# Fitting an antibody to a surface of mixed charge and hydrophobicity

A surface that interleaves acidic, basic and hydrophobic side chains poses a chemical problem: a binder must cover the nonpolar patches without leaving neighboring charges stranded. The target here is a Roseobacteraceae protein annotated as an MHC class I heavy chain, possibly just one domain of it. The binder is an antibody Fv.

Target sequence: MSAEWINIQIMECEDVVGRAVTVFRQSDGTHQRYVLGNGRKVEANADGTFVIPESATELRVMGI

Starting design: VH: EVQLLESGGGLVQPGGSLRLSCAASGFTFSKSGMSWVRQAPGKGLELVSDIRIELLDYATYYSDSVKDRFTISRDDSKNTLYLQMNSLRAEDTAVYYCTVIKGWYFLYWGQGTLVTVSS VL: DIQLTQSPSSLSASVGDRVTITCRASQSGSGYSRYVVHWYQQKPGKAPKLLIYRTSTLQSGVPSRFSGSGSGTDFTLTISSLQPEDFATYYCQHYRGNKATFGGGTKVEIK

Modelled complex:
């Protein structure tokens, strides 16, 4: 277990209908990735928004 | 009471520059995504640019019509949003609104500031 | 890209009338089961004001005579009993990806 993924940021997000979704930013020391709690992939966009590519679900960090 | 007060609009020649400001109060500015939306005279609404919060590294978006000419920025210590507009064109003529983004919609709007680009 | 087509582009109505405005999206695609629109009111010379978000939720302070509904590609804004202060232009809006798209607007005028 020379490279394990650890959570470096936990972001409370929402989908387009306002349902809460938690996104985890993880690091293995060299790379970073975004995942859901069940390990499904999340992609980050350059504009600071997210998508679950498998379902095309758009996510945004909950604001005020 | 939320207030968004835009300033810096005016008449400018094509190729000129303007800097718009938006003074914000009545909400936690540093925790809110911000945008500029414009409306050409007698026309509909068009998203110009967004800027996210520090948590998201102040990530930005620019519409294709303004990319590389406009720069959005914010100063959280002054509760102020900015839009630097360079290489202005006649089609940039519009009222520019400062807005607060909540998720996927524009929650609060300022009164707007008019930018007129003509010879 | 998604285009939003509002119908009608304008209408004339009397105080007390029931008014319905439609917003149609150019597509409903795979992964799009959660498509929503948001509605704004703009009075002449004034900024837009958020009226309804996520298709059907009234923004705080908006009178209950306003309602929104719809799904798929077809969405409506309804004013159950038109009041003098409701004469304005109404816009629907959608966000997909990094692009906000607004409808062309529907102008509601006094008959």
């Amino acid at each position: 277990m020379s490279a394990e993924w650890i959570n470096i940021q936990i972001m409370e997000c929402e989908d387009v209908v306002g349902r809460a979704v938690t996104v985890f930013r993880q690091s293995d020391g060299t790379h970073q990735r975004y995942v859901l709690g069940n390990g499904r992939k999340v992609e980050a966009n350059a504009d600071g928004t997210f998508v679950i590519p498998e379902s095309a679900t758009e996510l945004r960090v909950m604001g005020i | 009471e939320v207030q968004l007060l835009e300033s810096g609009g005016g008449l400018v020649q094509p190729g000129g520059s303007l800097r718009l400001s938006c003074a914000a109060s009545g909400f936690t500015f540093s925790k809110s995504g911000m945008s500029w939306v414009r409306q050409a005279p007698g026309k509909g609404l068009e998203l110009v640019s967004d800027i996210r919060i520090e948590l998201l590294d102040y990530a930005t978006y620019y519409s294709d019509s303004v990319k590389d000419r406009f720069t959005i920025s914010r100063d959280d210590s002054k509760n102020t949003l900015y839009l630097q507009m360079n290489s202005l064109r006649a089609e940039d003529t519009a009222v520019y609104y400062c807005t607060v983004i909540k998720g996927w919609y524009f929650l609060y709007w300022g009164q707007g500031t008019l930018v007129t680009v003509s010879s | 890209d998604i285009q939003l087509t509002q119908s009608p582009s304008s209408l004339s109505a009397s105080v007390g009338d029931r008014v319905t405005i439609t917003c149609r999206a150019s597509q409903s695609g795979s992964g799009y089961s959660r498509y929503v629109v948001h509605w704004y009111q703009q009075k002449p010379g004034k900024a837009p004001k958020l009226l309804i978000y996520r298709t059907s939720t009234l923004q705080s302070g908006v009178p209950s005579r306003f309602s929104g509904s719809g799904s798929g590609t077809d969405f409506t804004l309804t004013i159950s009993s038109l009041q003098p202060e409701d004469f304005a232009t109404y816009y629907c809006q959608h966000y997909r990806g990094n692009k906000a798209t607004f409808g062309g607007g529907t102008k509601v005028e006094i008959k």

All structures and binding effects here come from computation, and none from experiment. Below, "heavy-chain" and "light-chain" always mean the antibody, and numbering runs sequentially along each chain. Each design is built from and compared with the working design, the best so far.

## 1. Heavy-chain G103V

The predicted effect of G103V, in CDR-H3, on binding is strongly detrimental. The glycine's backbone hydrogen-bonds to target R60. Valine keeps that bond and packs against target E14, R60 and M62. Although some contacts also appear elsewhere, heavy-chain R52 loses its bond to the target D47 backbone, and heavy-chain L56 leaves target F50. The added bulk may shift how the antibody sits.

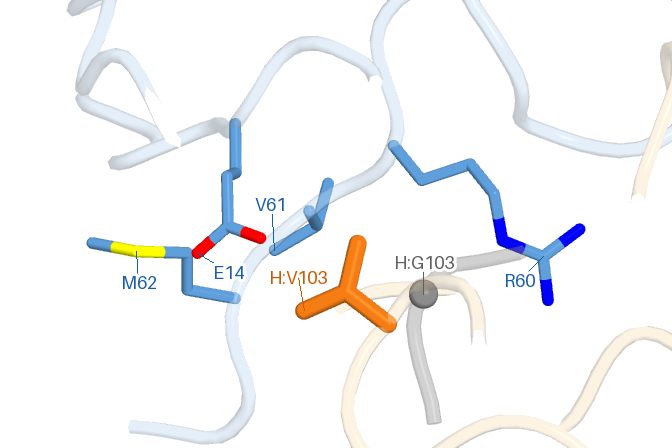
Heavy-chain G103V beside target E14, R60, V61 and M62, with the old side chain gray, the new one orange and target residues blue. The close-ups each come from a single predicted structure, whose polar contacts are dashed; the text goes by what most predictions agree on, which may be fewer bonds.

## 2. Heavy-chain I101F

With I101F, also in CDR-H3, predicted binding goes down sharply. The isoleucine only grazes target R60, yet the phenylalanine variant yields no reliable model of the complex. The contacts do not explain this, though a ring might disturb the loop's shape.

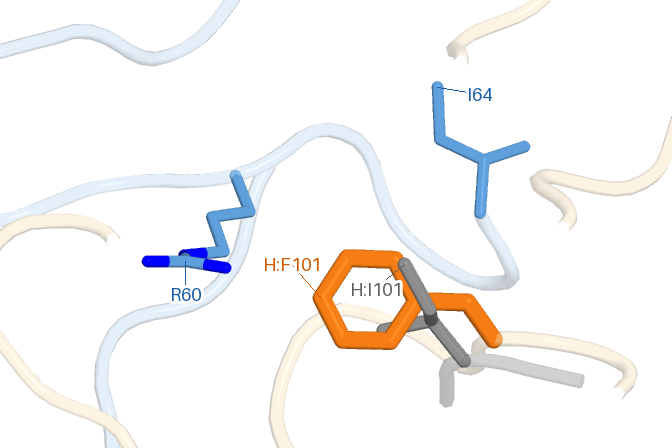
Heavy-chain I101F with target R60 and I64.

## 3. Heavy-chain R52F

For R52F, in CDR-H2, the computed verdict is an impaired binder. Arginine hydrogen-bonds to the backbone of target D47, but also sits near the like charge of target R60. Phenylalanine only brushes both. Losing the hydrogen-bond donor apparently costs more than relieving the repulsion gains.

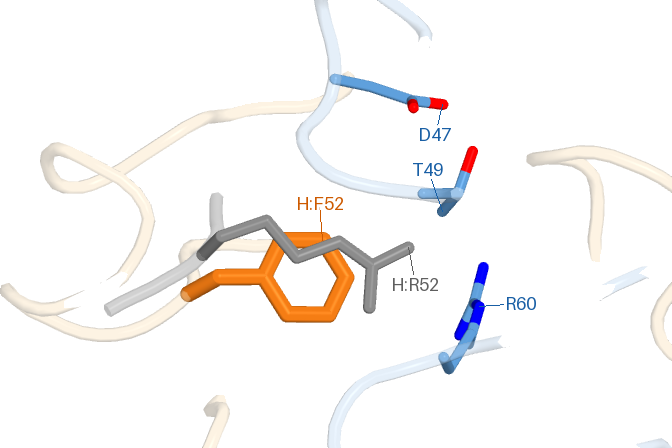
Heavy-chain R52F with target D47, T49 and R60.

## 4. Light-chain G31L

For predicted binding to the target, G31L in CDR-L1 is about neutral. Glycine lies at the fringe, just reaching target S55 and A56, and leucine finds no consistent partner. The working design keeps glycine.

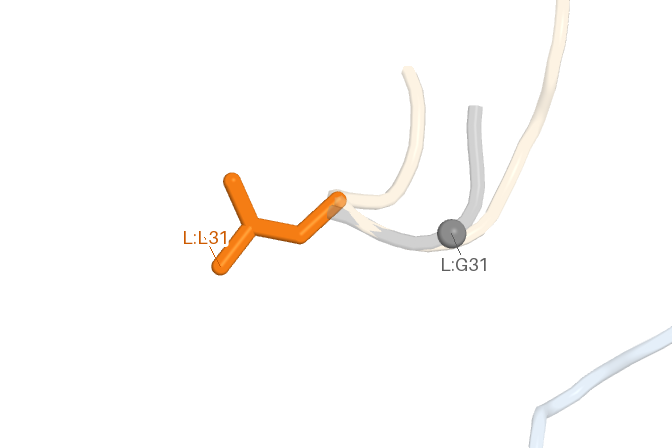
Light-chain G31L, with the old binder laid onto the new pose and no target residue close enough to draw.

## 5. Heavy-chain G103N

G103N, in CDR-H3, is expected to leave the binder holding the target less tightly. Asparagine retains the backbone bond to target R60, packs against that residue, and hydrogen-bonds to target E14 and the V61 backbone. Light-chain N98 gains bonds too.

As with valine, however, heavy-chain R52 and L56 lose their holds on target D47 and F50. Heavy-chain W104 also slips off target L59. A polar side chain seems better tolerated than valine, but both appear to gain local contacts at the expense of the wider fit.

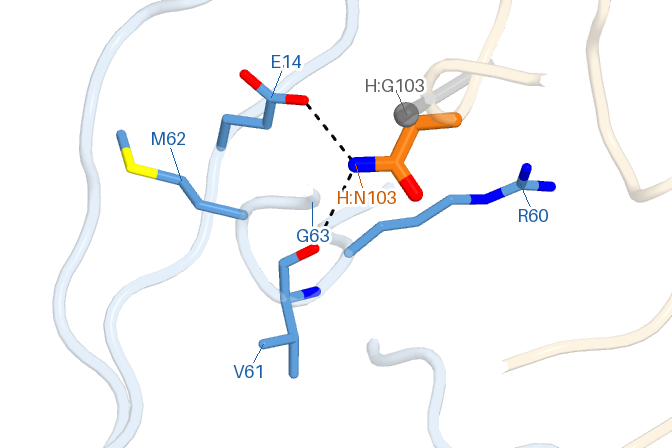
Heavy-chain G103N with target E14, R60, V61, M62 and G63.

## 6. Heavy-chain W104Y

The modelled effect of W104Y, in CDR-H3, on binding is severely detrimental. Tryptophan spans two target segments, E14 to V16 and E58 to R60. With tyrosine, the antibody cannot be placed with confidence. The smaller ring probably cannot bridge the surface that the indole covers.

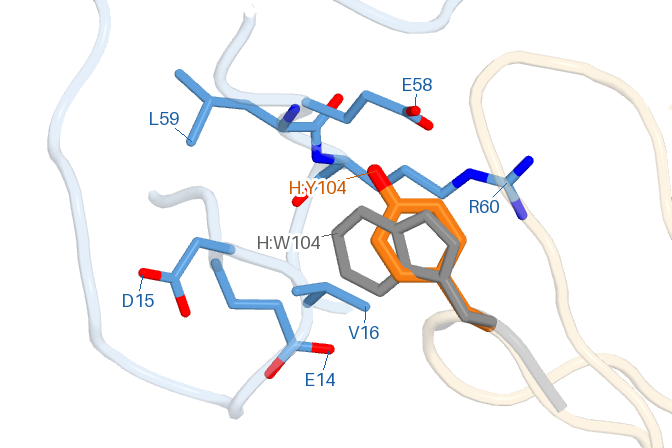
Heavy-chain W104Y, laid onto the earlier design's pose, with target E14, D15, V16, E58, L59 and R60.

## 7. Light-chain R54G

With R54G, in CDR-L2, predicted binding falls steeply. Arginine forms a salt bridge with target E14 and packs against target V17 and G18. Glycine can do neither, and no dependable pose emerges. Arginine's charged tip and long stem seem well matched to an acid beside a nonpolar patch.

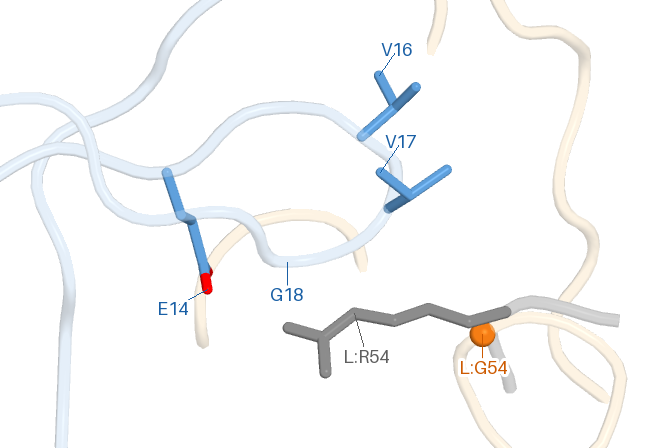
Light-chain R54G with target E14, V16, V17 and G18.

## 8. Light-chain R96E

The computed verdict on R96E, in CDR-L3, is a weaker binder. Both side chains make only glancing contact with target E58. Reversing the charge plausibly turns a mild attraction to that acid into repulsion.

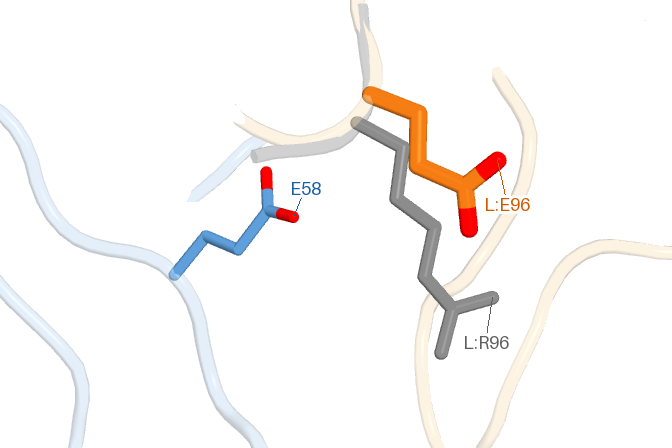
Light-chain R96E with target E58.

## 9. Heavy-chain D57F

For predicted binding, D57F in CDR-H2 is beneficial. Aspartate has no lasting contact with the target. Phenylalanine packs against target R25, and nearby heavy-chain L55 gains a backbone hydrogen bond to the same residue. An aromatic face can lie well against an arginine, which may explain the gain. D57F enters the working design.

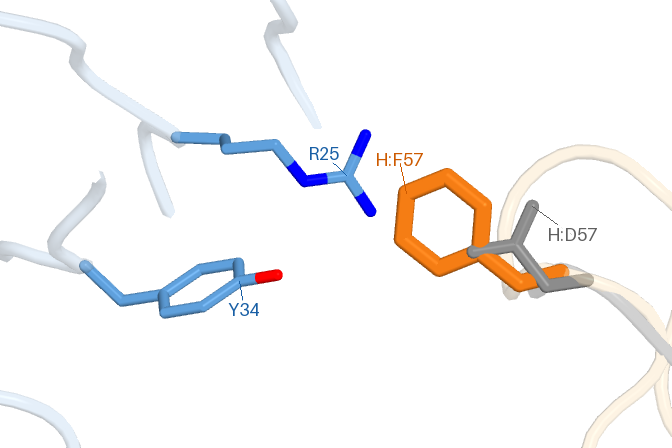
Heavy-chain D57F with target R25 and Y34.

## 10. Light-chain G97Y

G97Y, in CDR-L3, is predicted to leave the binder gripping the target far less tightly. The glycine's backbone hydrogen-bonds to target E58 and R60, whereas the tyrosine variant has no trustworthy pose. Such a close backbone approach probably leaves no room for a ring.

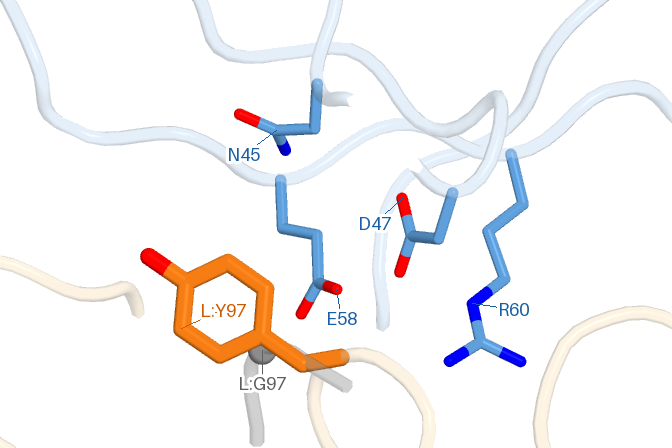
Light-chain G97Y with target N45, D47, E58 and R60.

## 11. Light-chain Y32F

The predicted effect of Y32F, in CDR-L1, on binding is essentially neutral. Either ring rests against target S55, so the hydroxyl seems dispensable. The working design retains tyrosine.

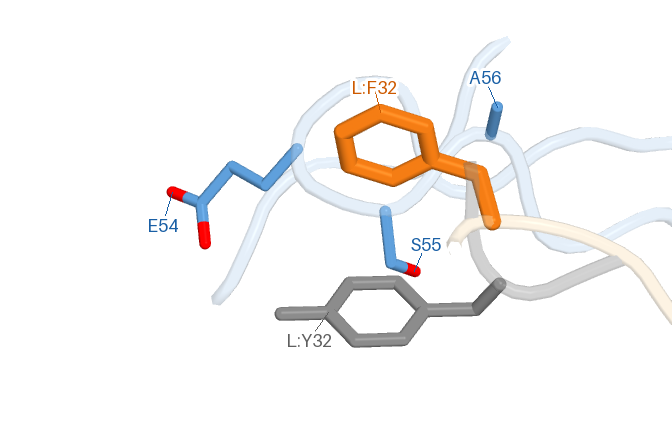
Light-chain Y32F with target E54, S55 and A56.

## 12. Heavy-chain R52T and light-chain S33W

With R52T in CDR-H2 and S33W in CDR-L1, computed binding goes down. Threonine loses arginine's bond to the target D47 backbone and scarcely reaches that residue. Tryptophan merely trades serine's faint contact with target A56 for one with target S55. The lost bond echoes R52F, but the two replacements cannot be judged separately.

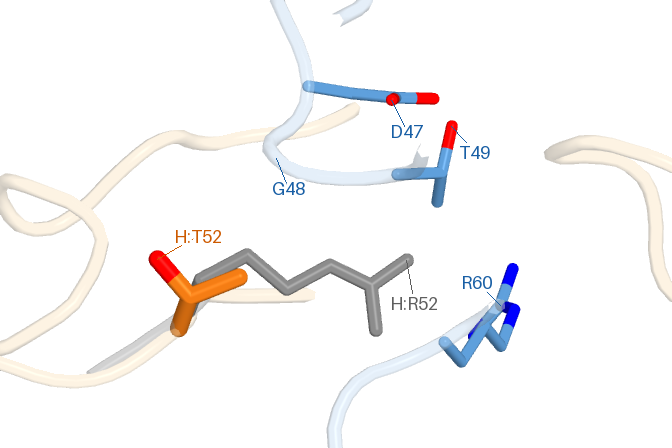
Heavy-chain R52T with target D47, G48, T49 and R60.

## 13. Light-chain V36M and Y95Q

For V36M in CDR-L1 with Y95Q in CDR-L3, the modelled verdict is a badly impaired binder. In the working design, the valine packs against target V16 and the tyrosine against target R60. The variant gives no credible pose. Methionine may crowd its site, or glutamine may be a poor substitute for the ring, and either or both could be responsible.

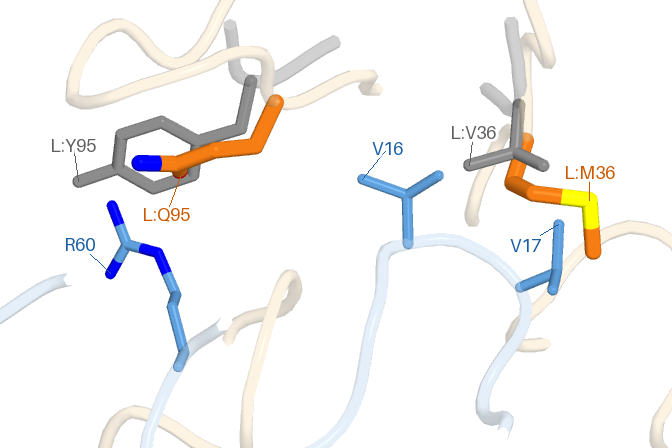
Light-chain V36M and Y95Q with target V16, V17 and R60.

## 14. Heavy-chain R52K and light-chain V36P

For predicted binding, R52K in CDR-H2 with V36P in CDR-L1 is beneficial. Lysine preserves the bond to the target D47 backbone and packs against that residue, without arginine's close approach to target R60. Proline, like valine, sits against target V16.

Neighboring light-chain Y35 now packs against target V16 and E58 and hydrogen-bonds to E58, while light-chain R34 no longer lies near the like charge of target R19. Proline may reshape the loop and lysine may ease repulsion, but neither can be credited alone. Both join the working design.

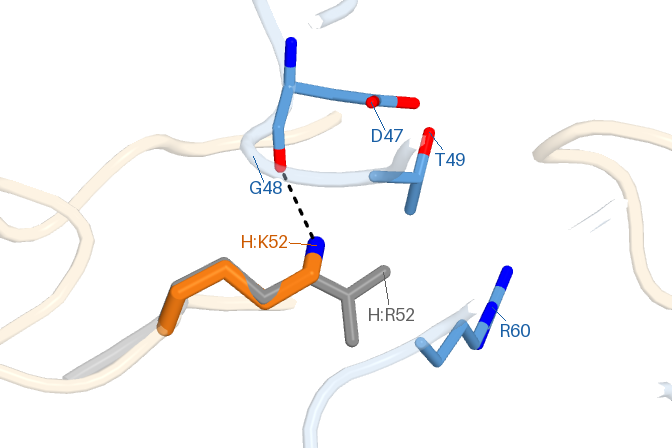
Heavy-chain R52K with target D47, G48, T49 and R60.

## 15. Heavy-chain L56V

L56V, in CDR-H2, is expected to leave the binder holding the target more tightly. Leucine packs against target F50 and V61. Valine keeps F50 and picks up target G48, while heavy-chain L55 takes over V61. The shorter side chain may let the loop settle more snugly. L56V is carried forward.

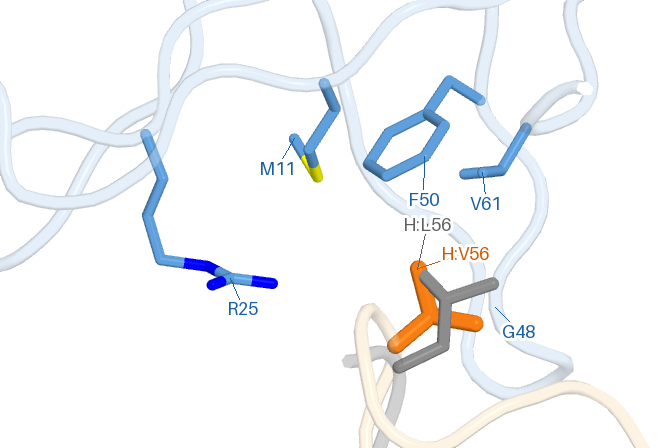
Heavy-chain L56V with target M11, R25, G48, F50 and V61.

## The resulting antibody

The best design overall carries heavy-chain R52K, L56V and D57F with light-chain V36P. Its interface is modelled with confidence, and its predicted binding is far better than that of the starting design.

Final design: VH: EVQLLESGGGLVQPGGSLRLSCAASGFTFSKSGMSWVRQAPGKGLELVSDIKIELVFYATYYSDSVKDRFTISRDDSKNTLYLQMNSLRAEDTAVYYCTVIKGWYFLYWGQGTLVTVSS VL: DIQLTQSPSSLSASVGDRVTITCRASQSGSGYSRYPVHWYQQKPGKAPKLLIYRTSTLQSGVPSRFSGSGSGTDFTLTISSLQPEDFATYYCQHYRGNKATFGGGTKVEIK

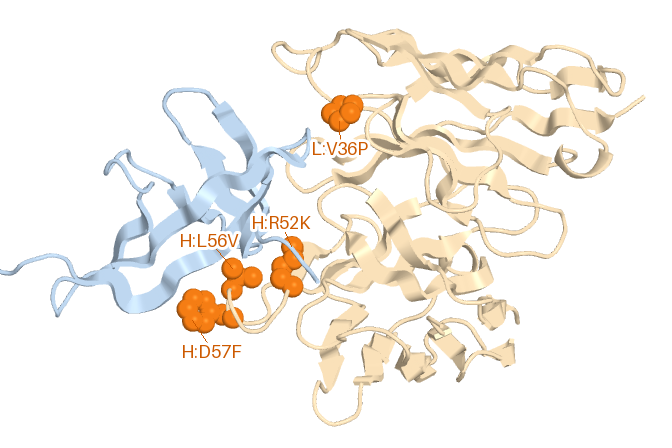
The final complex, with the target pale blue, the binder pale orange and side chains that differ from the start as orange spheres.

## What this target wants

The predictions favor a core of heavy-chain W104, whose broad ring bridges the target segments around V16 and R60, and light-chain R54, which pairs with target E14. They favor glycine at heavy-chain 103 and light-chain 97, where the backbone bonds to target R60, with light-chain Y95 packed against that same arginine.

In CDR-H2, they favor a long, positive hydrogen-bond donor at 52 for the target D47 backbone, a compact hydrophobic residue at 56 against target F50, and an aromatic ring at 57 against target R25. Heavy-chain L55 adds packing on target Q9, M11 and V61. In CDR-L1, Y35 and P36 cover target V16, although proline's benefit is seen only alongside heavy-chain K52.

The predictions argue against enlarging either core glycine, shrinking heavy-chain W104 or light-chain R54, putting a ring at heavy-chain 52 or 101, and placing an acid at light-chain 96 near target E58. The replacements at light-chain 31 and 32 matter little. Throughout, a new contact is worth judging by what it does to the rest of the interface.